# Tuning a nanobody against an archaeal N-alpha-acetyltransferase

A methionine juts from a helix of our target, offering a flexible, greasy side chain for a binder to settle against. The target is an N-alpha-acetyltransferase from unclassified Candidatus Methanoperedenaceae, and the site spans that helix and the neighbouring strands.

Target sequence: MEIEKEAFSEHNPYLYMQFYESNADTFLVASYRGNILGFVVGLQLSDLGKIFSISVRKGYRGMGIGGMLLESLIRIFHEMGLSGVCLEVRESNYRARRFYERHGFIQIGLRQNYYNDGENALLMGRIL

Starting nanobody: QVKLQESGGGLVQPGESLTLSCAVSVRVSSFISVGWYRQAPGKQREMVASIFQPGIEIYLDSVKGRFTVSRDNTKNTVKLQMNSLKPEDTAIYYCNALHREGGKIYSYWGQGTQVTVSS

A model of the two together, with the target as the first chain:
Amino acid sequence: MEIEKEAFSEHNPYLYMQFYESNADTFLVASYRGNILGFVVGLQLSDLGKIFSISVRKGYRGMGIGGMLLESLIRIFHEMGLSGVCLEVRESNYRARRFYERHGFIQIGLRQNYYNDGENALLMGRIL
Amino acid sequence: QVKLQESGGGLVQPGESLTLSCAVSVRVSSFISVGWYRQAPGKQREMVASIFQPGIEIYLDSVKGRFTVSRDNTKNTVKLQMNSLKPEDTAIYYCNALHREGGKIYSYWGQGTQVTVSS
């Protein structure tokens, strides 16, 4: 799962998680036998939820953990009464795009030159 | 048909522990996930902890390390062990289960049990 490659700092995962905890409206952690395997960070933007970051530890990918985290966050947004969920993903990141498509997201727009290297962001959304 | 009944709520002091239990009327192993949500007065219901097959636990970050969700397939129960309770944990706690039926996911809820942590 492409988005999972960038998520954990192997040197100091607590500092990385503390940053997200301080800046997120919703922060979920996946665990197995006390070990942190991944997390998802959500923001509320008016009546929309935004998936800011989702990450699964290398070595545990392909086990459906990303999907579990994603659907858990979407359910929280639904229980909050939000109208939909959105996110940005690199236009070239086909693996992440397919992951979100499998979870009911569709392309809803494009932001030109969104990333520092000039790559466009694909906007994806799912109605709640 | 599917019935979820919570028990174990009560009034406790900060720092104390409490165990919530949820009796499930069908095989608990048949659900995609089982777990707990909570709702404090004037707030929206939020997920606290859920356990998915094959045993992946998902927690709200603020309870990770203090709360532990578990299931007992033999007794058809779901438990929430709550340690180091804080006044912020005061809420009605609801058992929740997700089931895939005919390609759709259905959500089942218990009636709720009150947990009050005095300030």
């Amino acid at each position: 799962m492409e988005i999972e490659k960038e998520a954990f700092s192997e040197h100091n995962p607590y500092l990385y998680m503390q940053f997200y905890e301080s800046n997120a409206d919703t922060f979920l952690v996946a665990s197995y036998r006390g070990n942190i395997l991944g997390f998802v960070v959500g923001l509320q933007l008016s009546d929309l939820g935004k998936i800011f970051s989702i990450s699964v530890r290398k070595g545990y990918r392909g086990m459906g953990i990303g999907g579990m985290l994603l659907e858990s966050l979407i359910r929280i947004f639904h229980e909050m009464g939000l109208s939909g969920v959105c996110l940005e993903v690199r236009e070239s990141n086909y693996r992440a795009r397919r992951f979100y498509e499998r979870h009911g997201f569709i392309q809803i727009g494009l932001r030109q030159n969104y990333y520092n290297d000039g790559e466009n962001a694909l906007l994806m959304g799912r109605i709640l | 048909q599917v019935k979820l009944q919570e028990s174990g709520g009560g009034l406790v002091q900060p720092g104390e522990s409490l165990t919530l239990s949820c009796a499930v009327s069908v095989r608990v192993s048949s659900f995609i996930s089982v777990g707990w949500y909570r709702q404090a007065p004037g707030k929206q219901r939020e997920m606290v902890a859920s356990i998915f097959q094959p045993g992946i636990e998902i927690y709200l970050d603020s309870v990770k390390g203090r709360f532990t969700v578990s299931r007992d397939n033999t007794k058809n129960t779901v438990k929430l062990q709550m340690n180091s309770l804080k006044p912020e944990d005061t809420a009605i706690y609801y058992c929740n289960a997700l089931h895939r039926e005919g390609g759709k996911i259905y959500s089942y809820w218990g009636q709720g049990t009150q947990v009050t942590v005095s300030s």

Every structure and binding verdict here comes from computation, with no experimental measurement behind it. Numbering runs sequentially along each chain and follows no antibody scheme.

At the start, the nanobody's CDR2 lies along a target strand, with E57 and Y59 forming backbone hydrogen bonds to target S31 and V29. Binder F52, I56 and I58 gather around the methionine, M68, while L98 in CDR3 rests on target R75. Each round edits the best nanobody so far, the incumbent, and is compared with it.

## Round 1: V28->I and L98->F

With V28->I in CDR1 and L98->F in CDR3, predicted affinity rises. Binder position 28 has no steady target contact before or after. F98 keeps leucine's place on target R75, where a flat ring may suit the arginine better, and binder R100 gains a salt bridge to target E71. This round cannot separate the edits, and both carry forward.

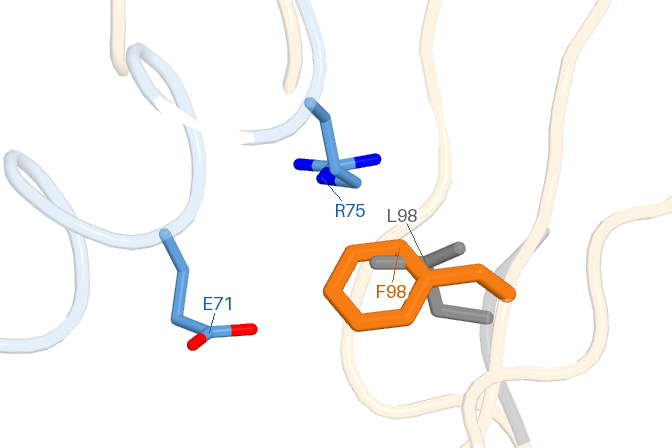
L98->F beside target E71 and R75, with the old side chain gray, the new one orange and target residues blue. Here and below, any dashes link polar atoms that lie close in one sampled model; some don't hold up in repeat predictions, and the text doesn't count them.

## Round 2: Y59->L

Y59->L in CDR2 comes out ahead in the prediction and joins the incumbent. The backbone bond to target V29 stays, while the side chain shifts from target S31 to V29, plausibly a better hydrophobic match. Binder K64 also meets V29, and binder I58 regains a contact with target M68 that lapsed in round 1.

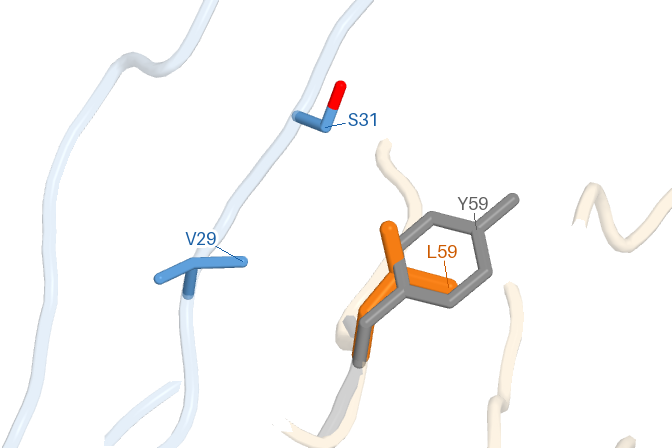
Y59->L beside target V29 and S31.

## Round 3: I56->Y and I58->T

The CDR2 pair I56->Y and I58->T ranks far lower and is dropped. In the incumbent, I56 touches target Y32 and M68, and I58 covers target L28, A30, M68 and L69. The variant cannot be placed reliably, so its contacts are unknown. Extra bulk at 56 or a polar hydroxyl in the greasy patch at 58 could each be responsible.

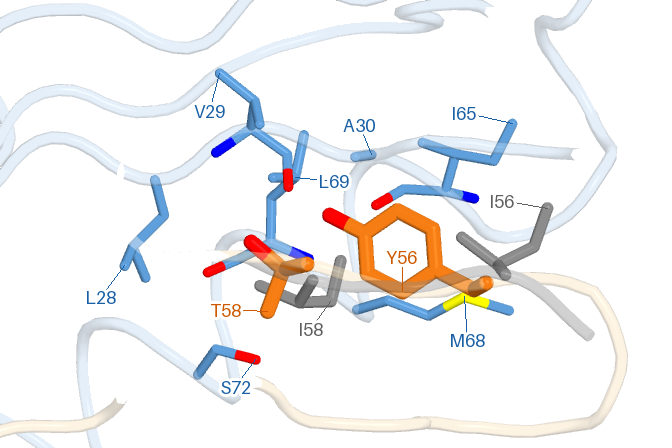
I56->Y and I58->T laid onto the incumbent's pose, near target L28, A30, M68 and L69.

## Round 4: F98->L

Reverting CDR3 with F98->L underperforms badly in silico. Leucine still reaches target R75 but loses the contact that F98 now makes with target E71. Binder N96 also loses its hydrogen bond to R75, and binder R100 its salt bridge to E71. Tested alone, the ring earns its place, perhaps by bracing these polar neighbours.

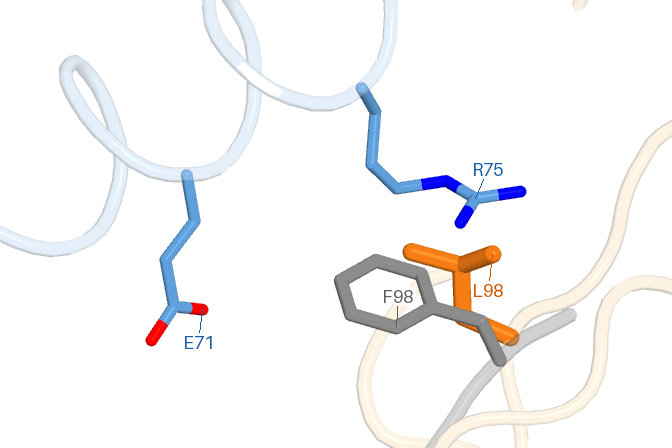
F98->L beside target E71 and R75.

## Round 5: L59->I

Predicted affinity falls steeply with L59->I in CDR2. The backbone bond to target V29 survives, but the side chain no longer rests on that valine. Isoleucine is just as greasy but branches closer to the backbone, so shape seems to matter here. L59 stays.

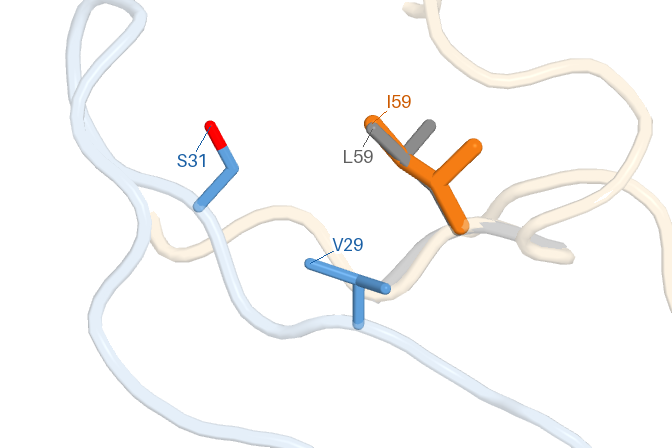
L59->I next to target V29 and S31.

## Round 6: F52->L

F52->L in CDR2 comes out far behind in the prediction. Both side chains touch target M68, but with leucine present, binder F98 loses contact with target E71. The larger ring may help seat both loops on the helix, and the incumbent keeps it.

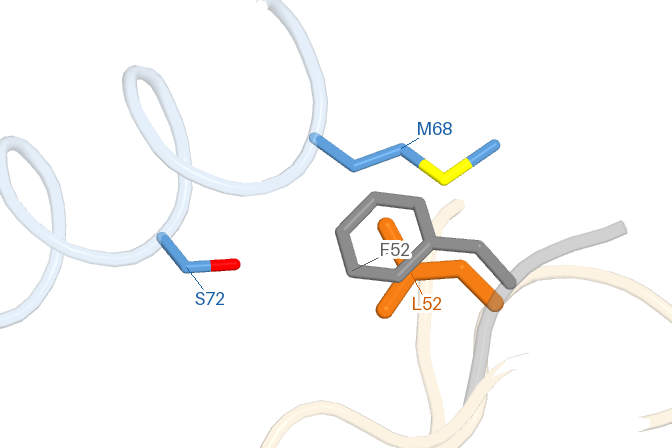
F52->L near target M68 and S72.

## Round 7: F98->M

F98->M in CDR3 is expected to hurt considerably. Methionine holds target R75 but misses E71, and binder N96 again loses its hydrogen bond to R75. New framework contacts with target E79 and M80 do not compensate. A flexible chain appears to be a poor substitute for the ring, so F98 remains.

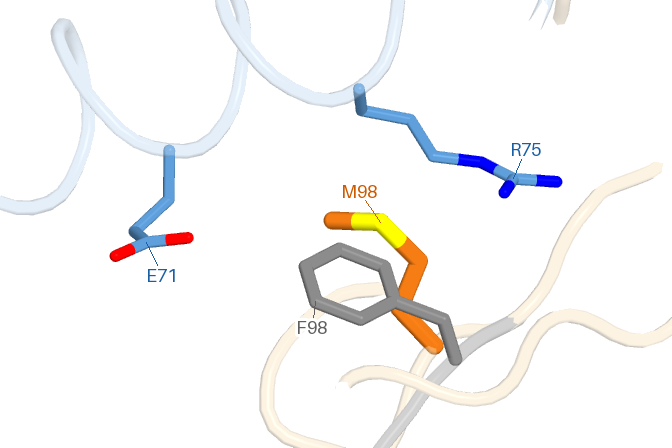
F98->M beside target E71 and R75.

## Round 8: Q53->L

Q53->L in CDR2 ranks far below the incumbent and is discarded. Glutamine only grazes target M68, yet the leucine variant has no trustworthy modelled placement. The contacts do not explain so large a loss.

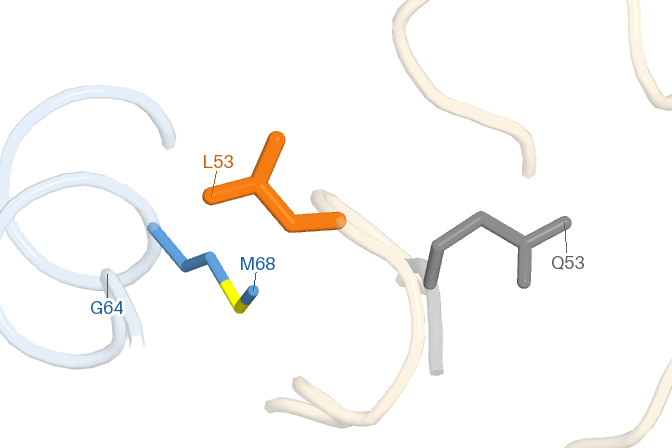
Q53->L laid onto the incumbent's pose, near target G64 and M68.

## Round 9: L59->D

With L59->D in CDR2, predicted affinity drops sharply. Leucine lies against target V29, whereas the aspartate variant yields no dependable arrangement of the complex. A short, charged side chain is probably ill suited to that nonpolar neighbour. The incumbent stands.

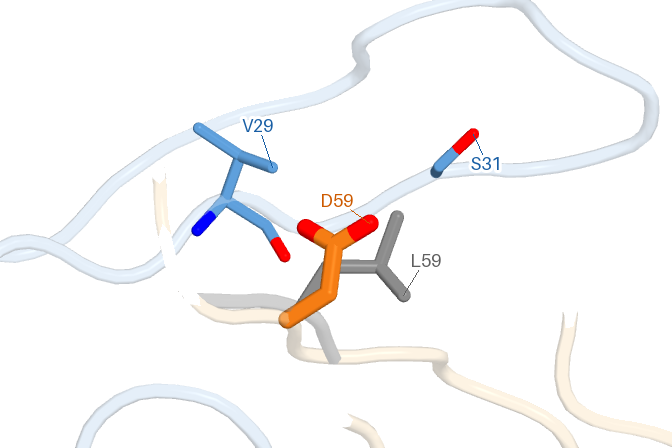
L59->D laid onto the incumbent's pose, beside target V29 and S31.

## Round 10: P54->E

P54->E in CDR2 outperforms the incumbent in silico and carries forward. Proline only brushes target Y32 and M68, while glutamate settles against M68. No salt bridge appears, so the gain may come from glutamate's methylene groups or from freeing the backbone of proline's constraint.

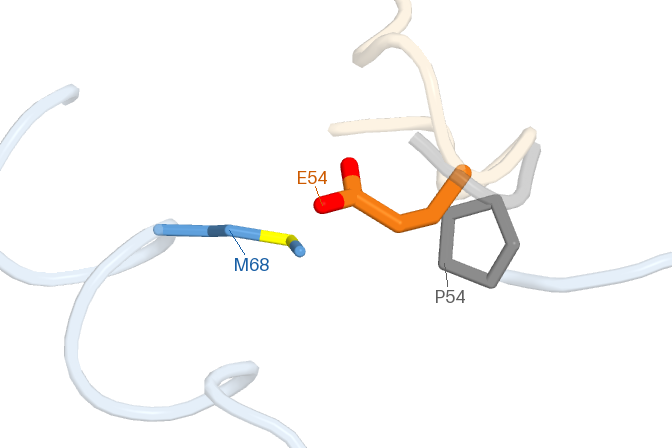
P54->E beside target M68.

## Round 11: I105->W

I105->W in CDR3 leaves the prediction essentially unchanged. Isoleucine hardly reaches target E71, while tryptophan spreads across target I74, R75 and H78. The added contact brings no clear benefit, and I105 stays.

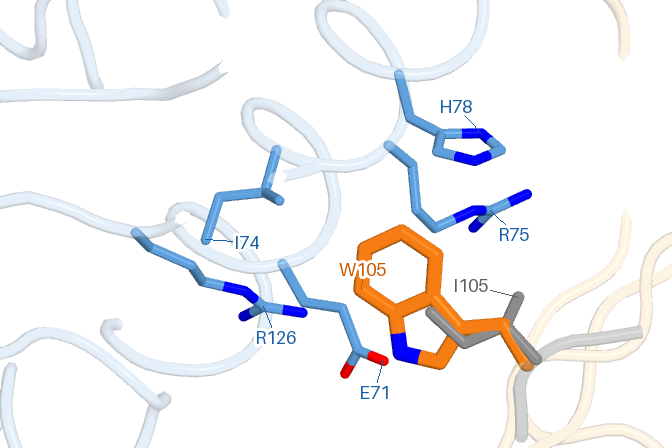
I105->W near target E71, I74, R75 and H78.

## Round 12: F52->Y

F52->Y in CDR2 ranks about level with the incumbent. Tyrosine preserves the contact with target M68 and adds a hydrogen bond to target E71. The ring seems to be what counts, and the new bond may merely replace one to water. F52 is retained.

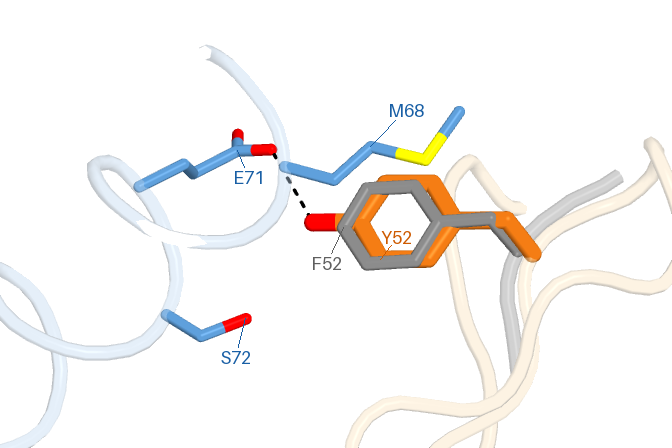
F52->Y beside target M68, E71 and S72.

## Round 13: I56->V

Predicted affinity holds roughly steady with I56->V in CDR2. The smaller side chain stays on target M68 and trades target Y32 for I65, apparently an even exchange of hydrophobic contact. The edit is not adopted.

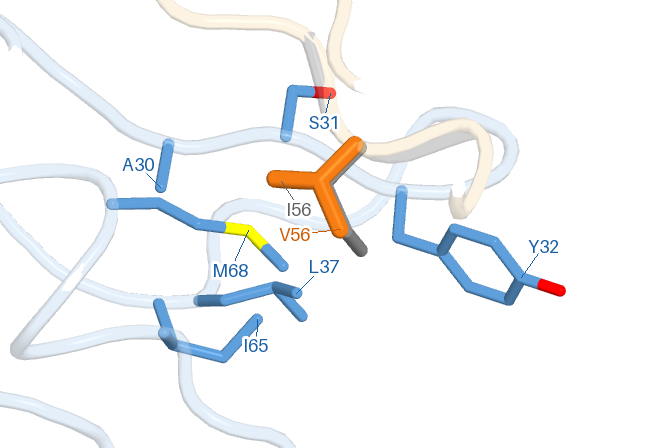
I56->V among target Y32, I65 and M68.

## Round 14: F52->L

F52->L, now tried with E54 in the same loop, underperforms in silico. Leucine still touches target M68, but binder I58 loses target M68 and L69, and binder F98 loses target E71. The penalty is milder than in round 6, though it again suggests that the ring supports nearby contacts. F52 stays.

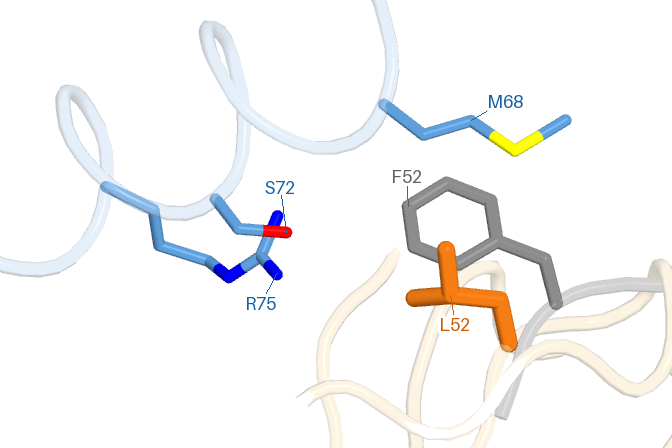
F52->L near target M68, S72 and R75.

## Round 15: I56->V and L59->S

Together, I56->V and L59->S in CDR2 come out behind in the prediction, and neither is kept. V56 holds target M68 but loses Y32. S59 retains the backbone bond to target V29 without leucine's side-chain contact. Since I56->V alone is neutral, serine is the likelier cause.

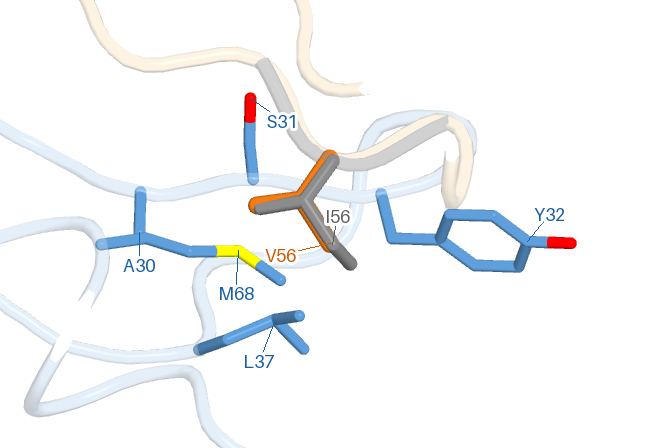
I56->V near target A30, Y32 and M68.

## Round 16: S107->K

S107->K in CDR3 is expected to hurt and is left out. Serine scarcely meets target R75, whereas lysine forms a hydrogen bond to target H78 and a salt bridge to target E79. Meanwhile, binder N96 loses its bond to R75 and binder F98 slips off target E71, which may outweigh the gains.

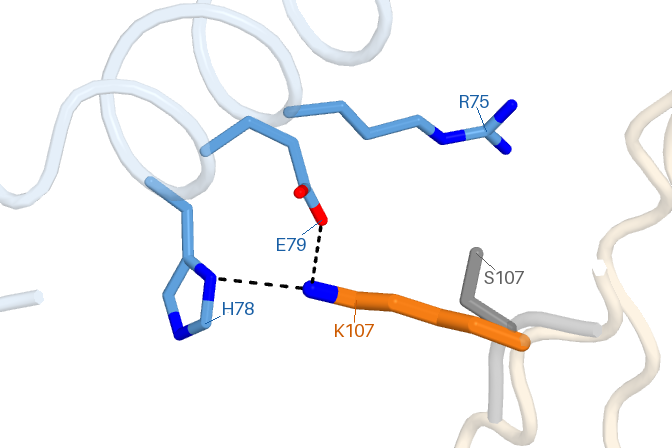
S107->K beside target R75, H78 and E79.

## The resulting design

The best design is the one from round 10, carrying V28->I, P54->E, Y59->L and L98->F. It ranks far higher than the start, and its interface is predicted with confidence.

Final sequence: QVKLQESGGGLVQPGESLTLSCAVSVRISSFISVGWYRQAPGKQREMVASIFQEGIEILLDSVKGRFTVSRDNTKNTVKLQMNSLKPEDTAIYYCNAFHREGGKIYSYWGQGTQVTVSS

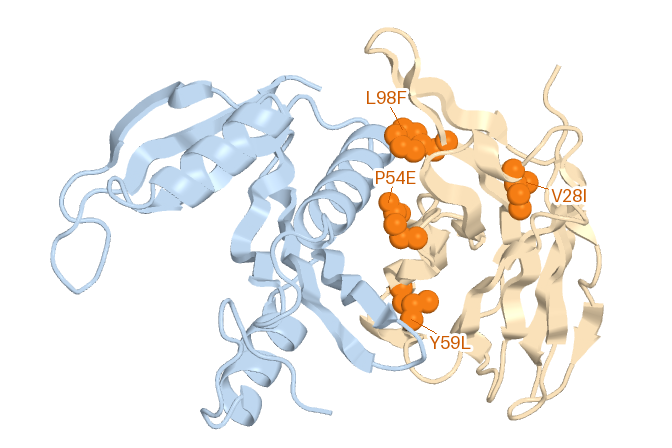
The final complex, with the target pale blue, the binder pale orange and side chains that differ from the start as orange spheres.

## What this target wants

Along the target strand, the predictions favor backbone pairing through binder E57, L59 and D61. Position 59 does best with leucine, the only residue tried there whose side chain is modelled against target V29.

Around target M68, they favor an aromatic ring at binder 52, glutamate over proline at 54, and isoleucine or valine at 56. Binder I58 fills the adjoining hydrophobic patch, though it is never edited alone. At target E71 and R75, they favor binder F98, flanked by the polar contacts of N96 and R100.

The predictions argue against aliphatic replacements for either ring, leucine at 53, and tyrosine at 56 paired with threonine at 58. Extra contacts from binder 105 or 107 bring no predicted gain, so preserving the contacts around target V29, M68, E71 and R75 comes first.